A nanobody against a Sulfobacillus nucleotidyl transferase domain

A methionine, the second of an adjacent pair in a surface loop, lay at the heart of this site on the polymerase nucleotidyl transferase domain-containing protein from Sulfobacillus. Around it ran a hydrophobic patch bordered by acidic and basic side chains. All structures and binding effects described here were computational predictions, not measurements.

Target sequence: MNSKSVEDRVVERIVTHFPAVERIILFGSHARKDARPDSDWDFLIIMPSEERTIRRGIVIRQVARIPGIPMDFLVRTPSEVQDGFPMMANDIVNEGKILYERPH

Starting nanobody: QVQLQESGGGLVQAGGSLRLSCAASGTIFPIRIMGWYRQAPGKERELVAGITKSGYTSYADSVKSRFTISRDNAKNTVYLQMNSLKPEDTAVYYCAAMDSEYDGTMYWGQGTQVTVSS

A model of the two together, with the target as the first chain:
């Protein structure tokens, strides 16, 4: 029996496979605690990457996806977030629930 | 390559409404983030509103409560309902798409003019 939450399972898998990850942020309805049963889990992953973003989502999804649980992963570099990542990162960073932040 | 086609711009009097549409083509996958930017003469392009595939929305403070973003994932189309328009909303409005599952490149439409007269 797996007693870990969806949040804990996602964090553990990402941090284990990507030790350089800086932050993992839950946002959307699950962070607001108004999710319906079929609502996506929405995660923002802030980590260094040399990849164009086409591969970032694939590799994160392969590691962190839980079958039967719909999930969406946004992957951004720290500089993309710092430079005012153009569409949504400021709102997600300011309003989301921080699940993991890399120790200094 | 993702291509974006805007429609719905035009001239409207202050207090009026417009609805912008933007259809994405060139991919069979839902685009992860779609949204709208605008650029007024002499100003930098600014984010107006964004929406994720799952429906999480974000708005510029200047348009909150007046503008509503929505999307149809099956059509890869994003909409901007613009109510209570003000002359300061006058700008070219650009559709933007980002972070498809296979391509995180920022894609831009050609822009559509919105003019709000007093």
């Amino acid at each position: 029996m797996n007693s870990k939450s969806v949040e804990d399972r996602v964090v553990e898998r990402i941090v284990t496979h990507f030790p350089a990850v800086e932050r993992i942020i839950l946002f959307g309805s699950h962070a607001r605690k108004d999710a319906r049963p079929d609502s996506d889990w929405d995660f923002l992953i802030i980590m260094p990457s040399e990849e164009r973003t086409i591969r970032r989502g694939i590799v994160i999804r392969q590691v962190a996806r839980i079958p039967g649980i719909p999930m969406d992963f946004l992957v951004r570099t720290p500089s993309e977030v710092q430079d005012g990542f153009p569409m949504m990162a400021n709102d997600i960073v300011n309003e989301g629930k921080i699940l993991y932040e890399r120790p200094h | 390559q993702v291509q974006l086609q805007e429609s719905g711009g035009g001239l409207v009097q202050a207090g009026g409404s417009l609805r912008l549409s933007c259809a994405a083509s060139g991919t069979i996958f839902p685009i992860r983030i779609m949204g709208w930017y605008r650029q007024a003469p002499g100003k930098e392009r600014e984010l107006v509103a964004g929406i994720t595939k799952s429906g999480y929305t974000s708005y510029a403070d200047s348009v909150k409560s007046r503008f509503t973003i929505s999307r149809d994932n099956a059509k890869n189309t994003v909409y901007l309902q613009m109510n209570s328009l003000k002359p300061e909303d006058t700008a070219v409005y650009y559709c933007a798409a980002m972070d498809s599952e296979y391509d995180g490149t920022m894609y831009w439409g050609q822009g559509t003019q919105v003019t709000v007269s007093s």

Numbering runs sequentially along each chain and follows no antibody scheme. That methionine, target Met88, was surrounded by binder Ile33 of CDR1 and Thr52, Tyr56 and Ser58 of CDR2. Its neighbour Met87 also met the binder's framework, at Tyr37 and Leu47. Each design was made from the best one so far, the template, and compared with it. All mutations were in the binder.

1. D103I replaced a CDR3 aspartate that only grazed target Thr53 and Ile54. The design was predicted to bind more weakly and was set aside. The model could not place it reliably on the target, and the aspartate's slight contacts did not explain why.

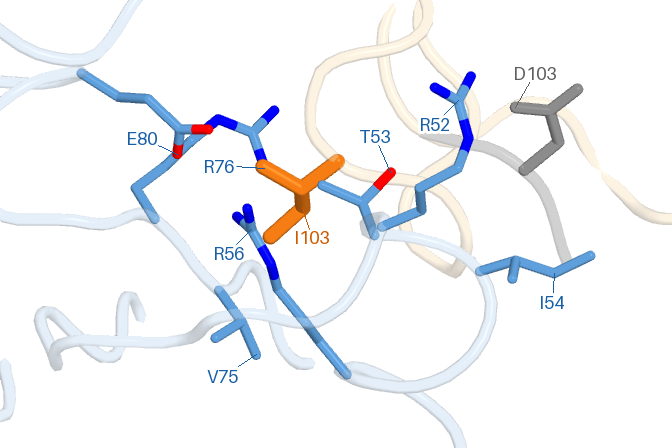
D103I laid onto the earlier pose near target Thr53 and Ile54, with the old side chain in gray, the new one in orange and target residues in blue. Each close-up shows one of several predicted models, with close polar atoms joined by dashes; some don't hold up in repeat predictions, and the text doesn't count them.

2. M98I+D99A changed two neighbours in CDR3: Met98 lay against target Arg76 and Pro86, while Asp99 had no lasting contact. By the model, this design was less likely to bind. No dependable pose emerged. A branched isoleucine may have fitted poorly, or Asp99 may have supported the loop, but the pair could not separate these possibilities.

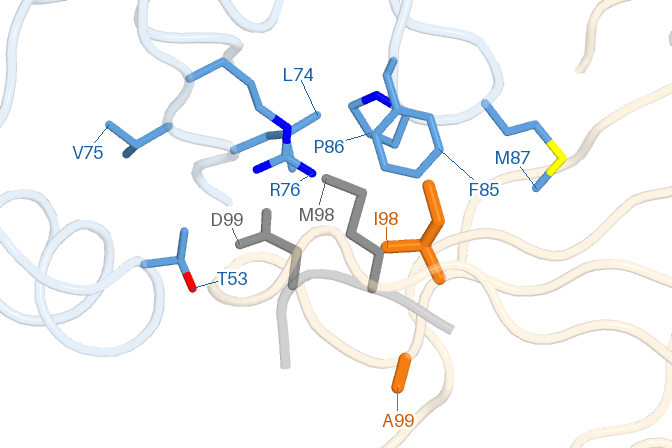
M98I+D99A, with target Arg76, Pro86 and Met87.

3. D99K, on its own, reversed the charge of that same non-contacting aspartate. Predicted binding weakened, and the binder's placement was again uncertain. Position 99 therefore seemed to matter indirectly, perhaps through the shape of CDR3 or its charge near target Arg76.

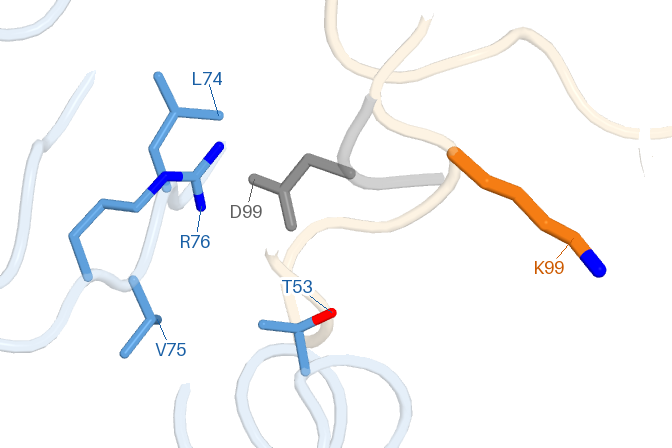
D99K laid onto the earlier pose, near target Thr53, Leu74 and Arg76.

4. S58H+D99R combined another substitution at Asp99 with one at CDR2 Ser58, which touched target Met88 and hydrogen-bonded to Asp91. The model rated this design less likely to bind and gave no trustworthy complex. Either mutation could have been responsible, although every design lacking Asp99 had now fared poorly.

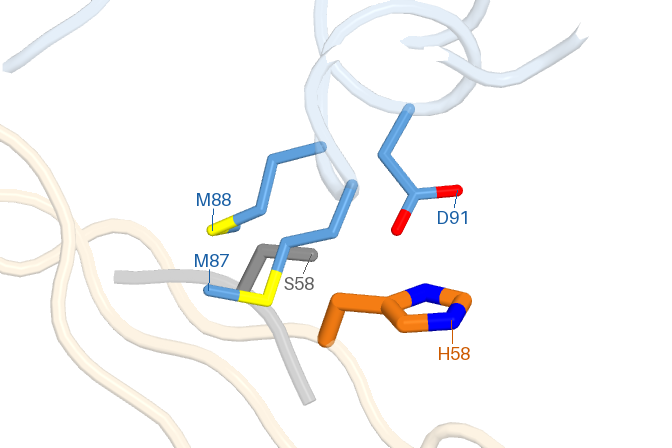
S58H, with target Met87, Met88 and Asp91.

5. D103R put a long, positive side chain where the aspartate had brushed target Thr53 and Ile54. The binder was predicted to bind more weakly. Without a settled pose there were no new contacts to read, though repulsion from this arginine-rich part of the target was one possibility.

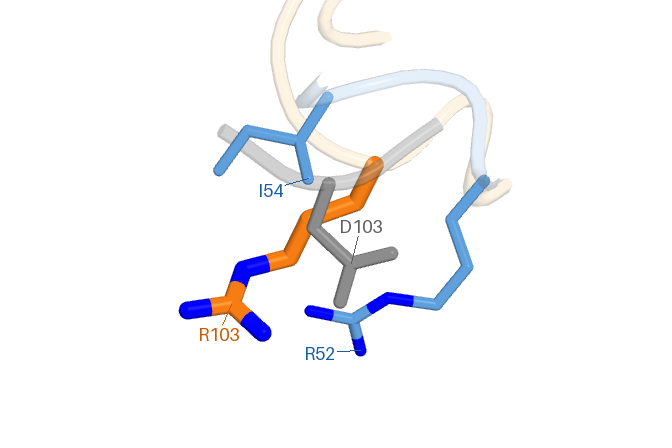
D103R, with target Arg52 and Ile54.

6. R32G+Y56N removed two large side chains. Binder Arg32, in CDR1, formed a salt bridge with target Asp72, while Tyr56 covered target Phe27, Met88 and Ile92 and hydrogen-bonded to Glu95. Binding became less likely, by the model, and the original template stayed. No clear docking was found, plausibly because glycine and asparagine could replace neither the charge pair nor the aromatic surface.

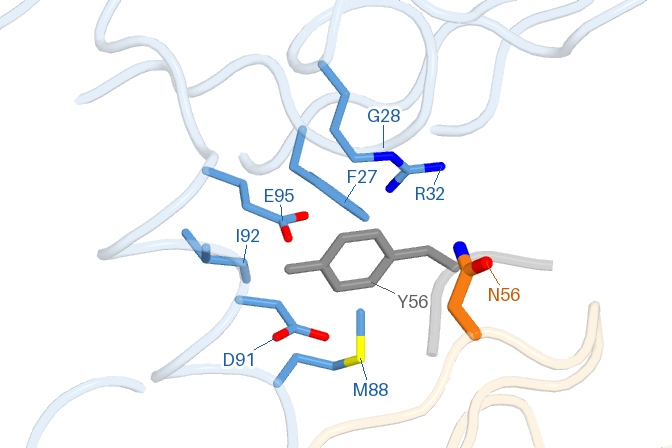
Y56N, with target Phe27, Met88, Ile92 and Glu95.

7. K53R+M98E altered CDR2 Lys53, which scarcely reached target Asp72, and CDR3 Met98, which rested on target Arg76 and Pro86. This design was predicted to bind far more tightly and became the template. Arg53 made a salt bridge with target Asp72, despite lying near the like charge of Arg61, and Glu98 made one with target Arg76. Binder Ile33 gained packing on Pro86, while the bridges from binder Arg32 to Asp72 and Glu101 to Arg61 were lost. Better charge pairing probably outweighed those losses, but neither mutation could be credited alone.

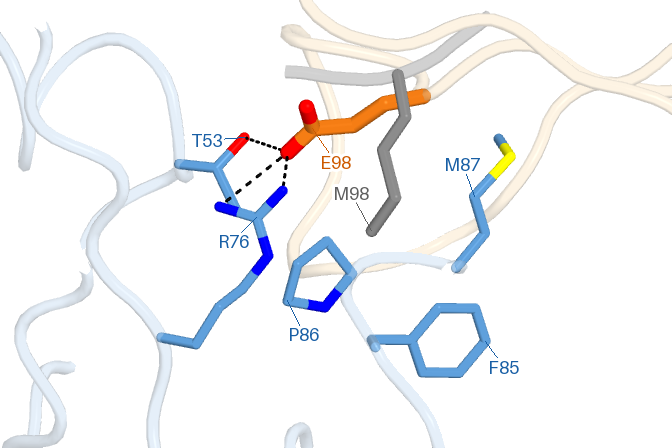
M98E, with target Arg76, Phe85, Pro86 and Met87.

8. T52M+S100D changed CDR2 Thr52, which sat against target Met88, and CDR3 Ser100, which skimmed target Thr53 and Ile54. The prediction was for weaker binding. Met52 did reach target Phe27 and Leu74 as well as Met88, and Asp100 formed a salt bridge with Arg76 and a backbone hydrogen bond with Ile54. Binder Arg32, however, lost its hydrogen bond to the target's Phe73 backbone. The added contacts may have come at the cost of fit, with Asp100 perhaps competing with Glu98 for the same arginine.

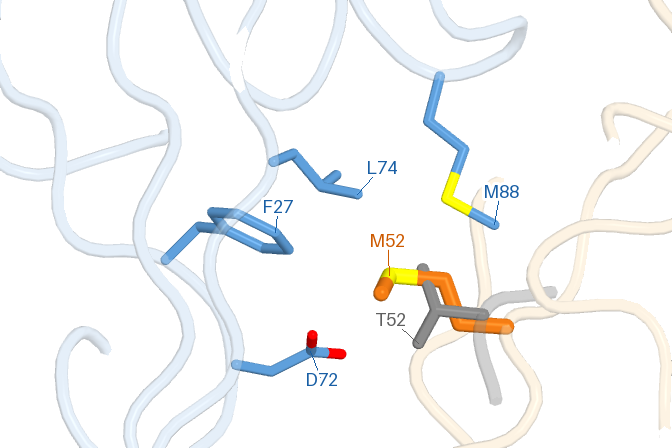
T52M, with target Phe27, Leu74 and Met88.

9. I33L+G104Y involved CDR1 Ile33, then packed against target Leu74, Pro86 and Met87, and CDR3 Gly104, which made glancing contact with target Thr53, Glu80 and Phe85. The result was less likely to bind, by the model. Leu33 touched Met87 and Met88 but no longer Leu74 or Pro86, and Tyr104 lay on target Arg56 and Val75. Either the altered branching at 33 or the bulky ring at 104 may have suited the surface poorly.

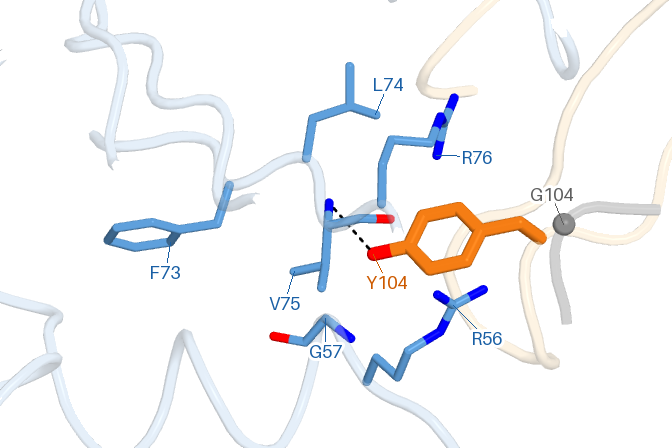
G104Y, with the earlier binder laid onto the new pose, near target Arg56 and Val75.

10. S58K lengthened the serine that packed against target Met88 and Asp91 and hydrogen-bonded to the latter. Predicted binding was far weaker. Yet Lys58 formed salt bridges with target Asp91 and Glu95, and binder Arg32 regained its bridge to Asp72. The visible cost was that framework Leu47 came off target Met87. Exposed salt bridges often repay little, and a small side chain here probably let the framework sit closer to the methionine loop.

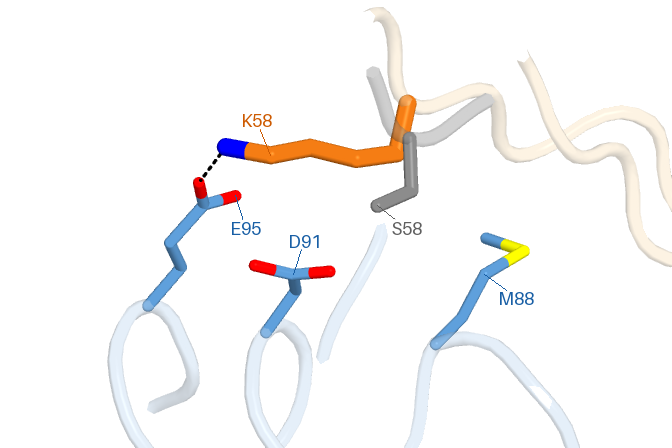
S58K, with target Met88, Asp91 and Glu95.

11. I33V trimmed one carbon from the isoleucine lying on target Leu74, Pro86 and Met87. The design was predicted to bind more tightly and took over as the template. Val33 packed against Leu74, Met87 and Met88. Framework Tyr37 gained contact with target Phe85 and a hydrogen bond to the Met87 backbone, while binder Arg32 exchanged its bond to Phe73 for packing on Arg61. The smaller residue, still beta-branched, seemingly let the surfaces settle together.

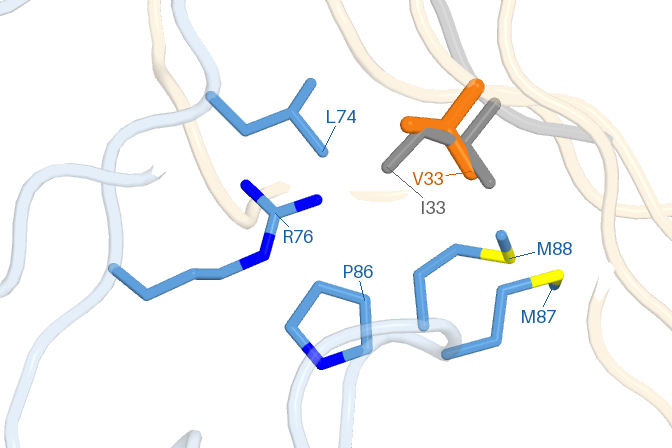
I33V, with target Leu74, Pro86, Met87 and Met88.

12. R32D reversed the charge of binder Arg32, which lay against target Leu74 and the similarly charged Arg61. The model judged it less likely to bind. Asp32 kept Leu74 and paired with target Arg76, but the pose shifted. Despite new packing elsewhere, including binder Phe29 on target Ile54, Val33 left Leu74 and Tyr37 lost its hold on Phe85 and the Met87 backbone. The new charge pair may have drawn the binder away from a better seat.

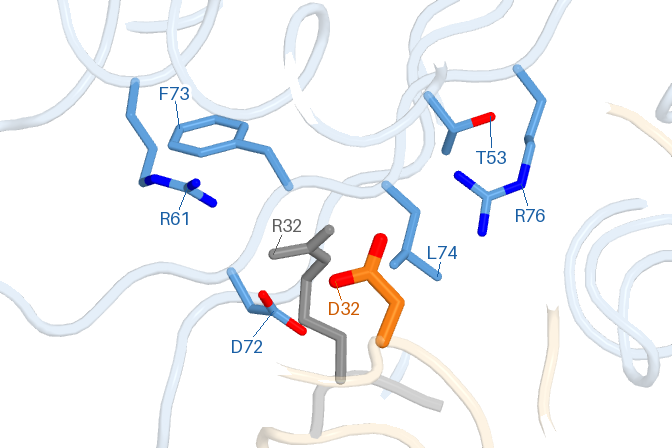
R32D, with target Arg61, Asp72, Leu74 and Arg76.

13. T52V swapped a hydroxyl for a methyl on the threonine touching target Met88. This was predicted to weaken binding. Val52 still touched Met88, but the binder moved: Glu98 gained contacts with target Pro86 and Met87, while binder Arg32 left Arg61 and Tyr37 lost Phe85 and its backbone hydrogen bond. Since valine and threonine are nearly the same shape, the hydroxyl may have helped to organize CDR2.

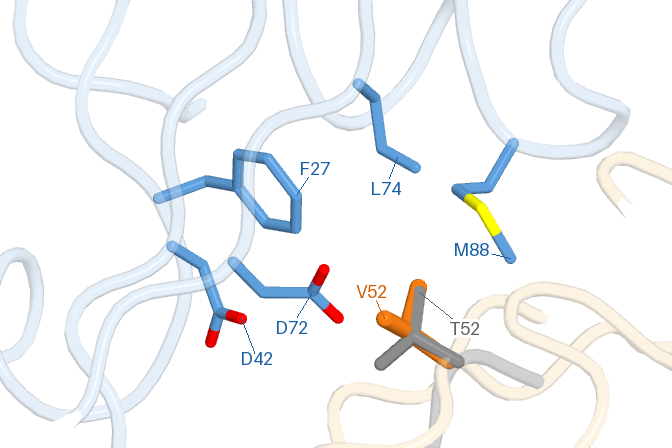
T52V, with target Phe27, Leu74 and Met88.

14. T57K+M106I changed CDR2 Thr57, at the fringe of target Met88, and CDR3 Met106, which lay across target Phe85 and Pro86. By the model, the design was much less likely to bind. Lys57 found no steady partner, and Ile106 kept only Phe85. Binder Arg32 and Asp103 lost their contacts with target Arg61, and Tyr37 left Phe85. Isoleucine's shorter reach was a plausible cause, though the lysine could not be excluded.

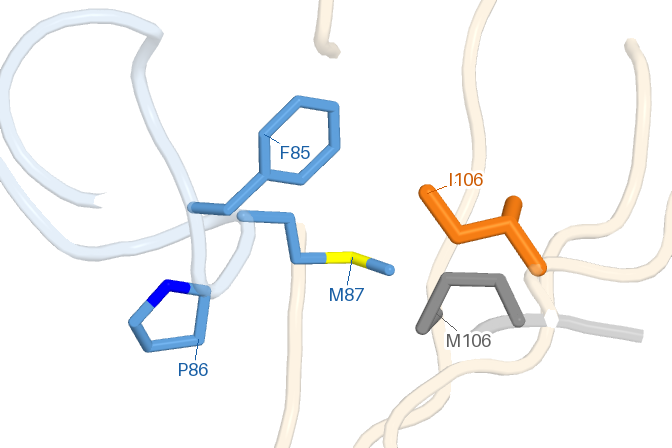
M106I, with target Phe85, Pro86 and Met87.

15. G104V added a side chain where glycine had made only faint contacts, including with target Glu80, Phe85 and Pro86. Tighter binding was predicted, and this became the template. Val104 packed on Glu80 and Phe85, and its backbone hydrogen-bonded to Glu80. Binder Glu98 gained packing on Phe85 and Pro86, and binder Arg32 recovered its salt bridge with Asp72. Tyr37 gave up Phe85 and its bond to Met87, and Tyr56 its bond to Glu95, so those were evidently dispensable. Valine probably filled a small gap and may also have stiffened CDR3.

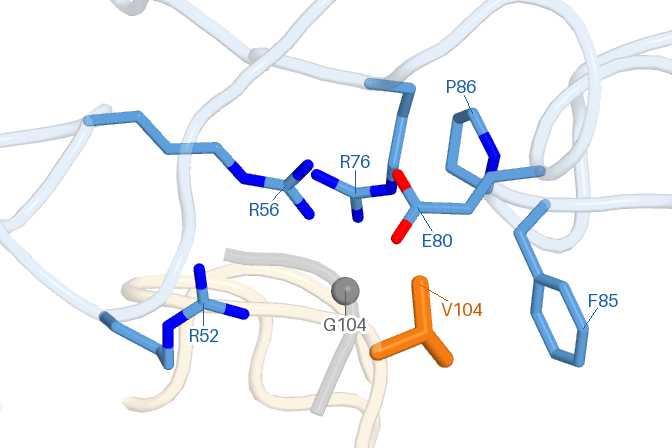
G104V, with target Glu80, Phe85 and Pro86.

16. S54L+S100D replaced two serines. CDR2 Ser54 touched target Asp40 and hydrogen-bonded to Asp42, while Ser100 now hydrogen-bonded to target Arg76 and, through its backbone, to Arg56. The design was predicted to bind much more weakly. Leu54 lay against Asp40 and Asp72 with no bond to Asp42, and Asp100 moved to target Thr53 and the Ile54 backbone. Covering carboxylates with leucine was probably costly, but S100D had also featured in an earlier setback, so the blame remained uncertain.

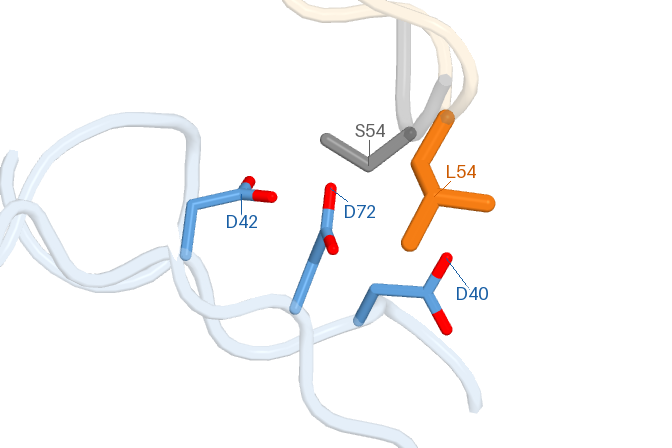
S54L, with target Asp40, Asp42 and Asp72.

17. D103I was tried on the current template, where the aspartate lightly touched target Arg56 and Glu80. Predicted binding was essentially unchanged, and the template was kept. Ile103 packed against target Glu51, apparently at the edge of the interface. The mutation had been harmful in the starting nanobody, so its effect seemed to depend on the rest of the binder.

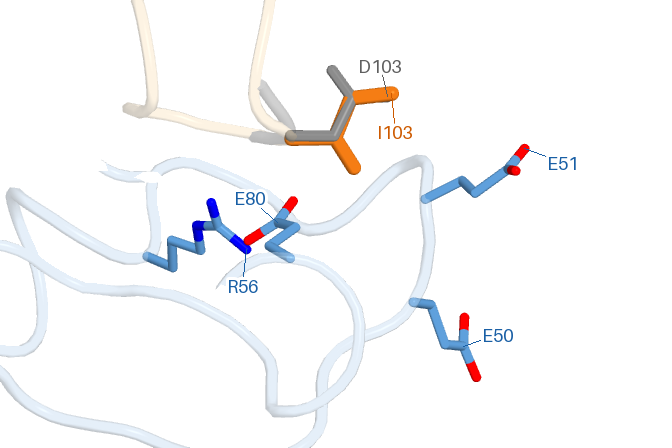
D103I, with target Glu51, Arg56 and Glu80.

The best design overall was design 15, carrying I33V+K53R+M98E+G104V. It was predicted to bind far more tightly than the starting nanobody, with a confidently modelled interface.

Final sequence: QVQLQESGGGLVQAGGSLRLSCAASGTIFPIRVMGWYRQAPGKERELVAGITRSGYTSYADSVKSRFTISRDNAKNTVYLQMNSLKPEDTAVYYCAAEDSEYDVTMYWGQGTQVTVSS

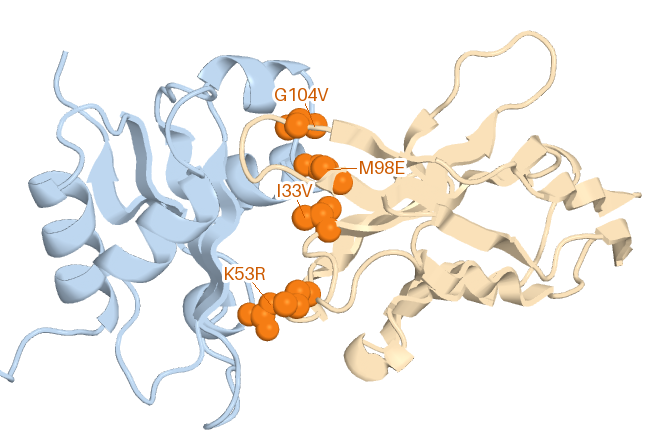
The whole final complex, with the target in pale blue, the binder in pale orange and the side chains that differ from the start as orange spheres.

The predictions favored a close, compact fit around target Leu74, Met87 and Met88. That meant a small branched hydrophobe at binder position 33, threonine at 52 and a small hydrogen-bonding residue at 58, with Tyr56 covering target Phe27 and Ile92 and framework Tyr37 and Leu47 against Met87. Beside this core, target Phe85 was best served by valine at binder position 104, with methionine retained at 106.

Around the rim, they favored matched charges and small polar groups: binder Arg32 and Arg53 toward target Asp72, with Arg53 also reaching Asp40, Glu98 and Ser100 toward Arg76, Glu101 toward Arg61, and Ser54 toward Asp42. The backbone of binder Ser100 to Tyr102 also hydrogen-bonded to target Arg56.

The clearest things to avoid were lysine at binder position 58, aspartate at 32, valine at 52 and, at least in the starting nanobody, lysine at 99 or arginine at 103. Leucine at 54, aspartate at 100 and isoleucine at 106 were suspect, though tested only in pairs. Above all, the predictions did not favor a new salt bridge when it came with a loss of packing on the hydrophobic core.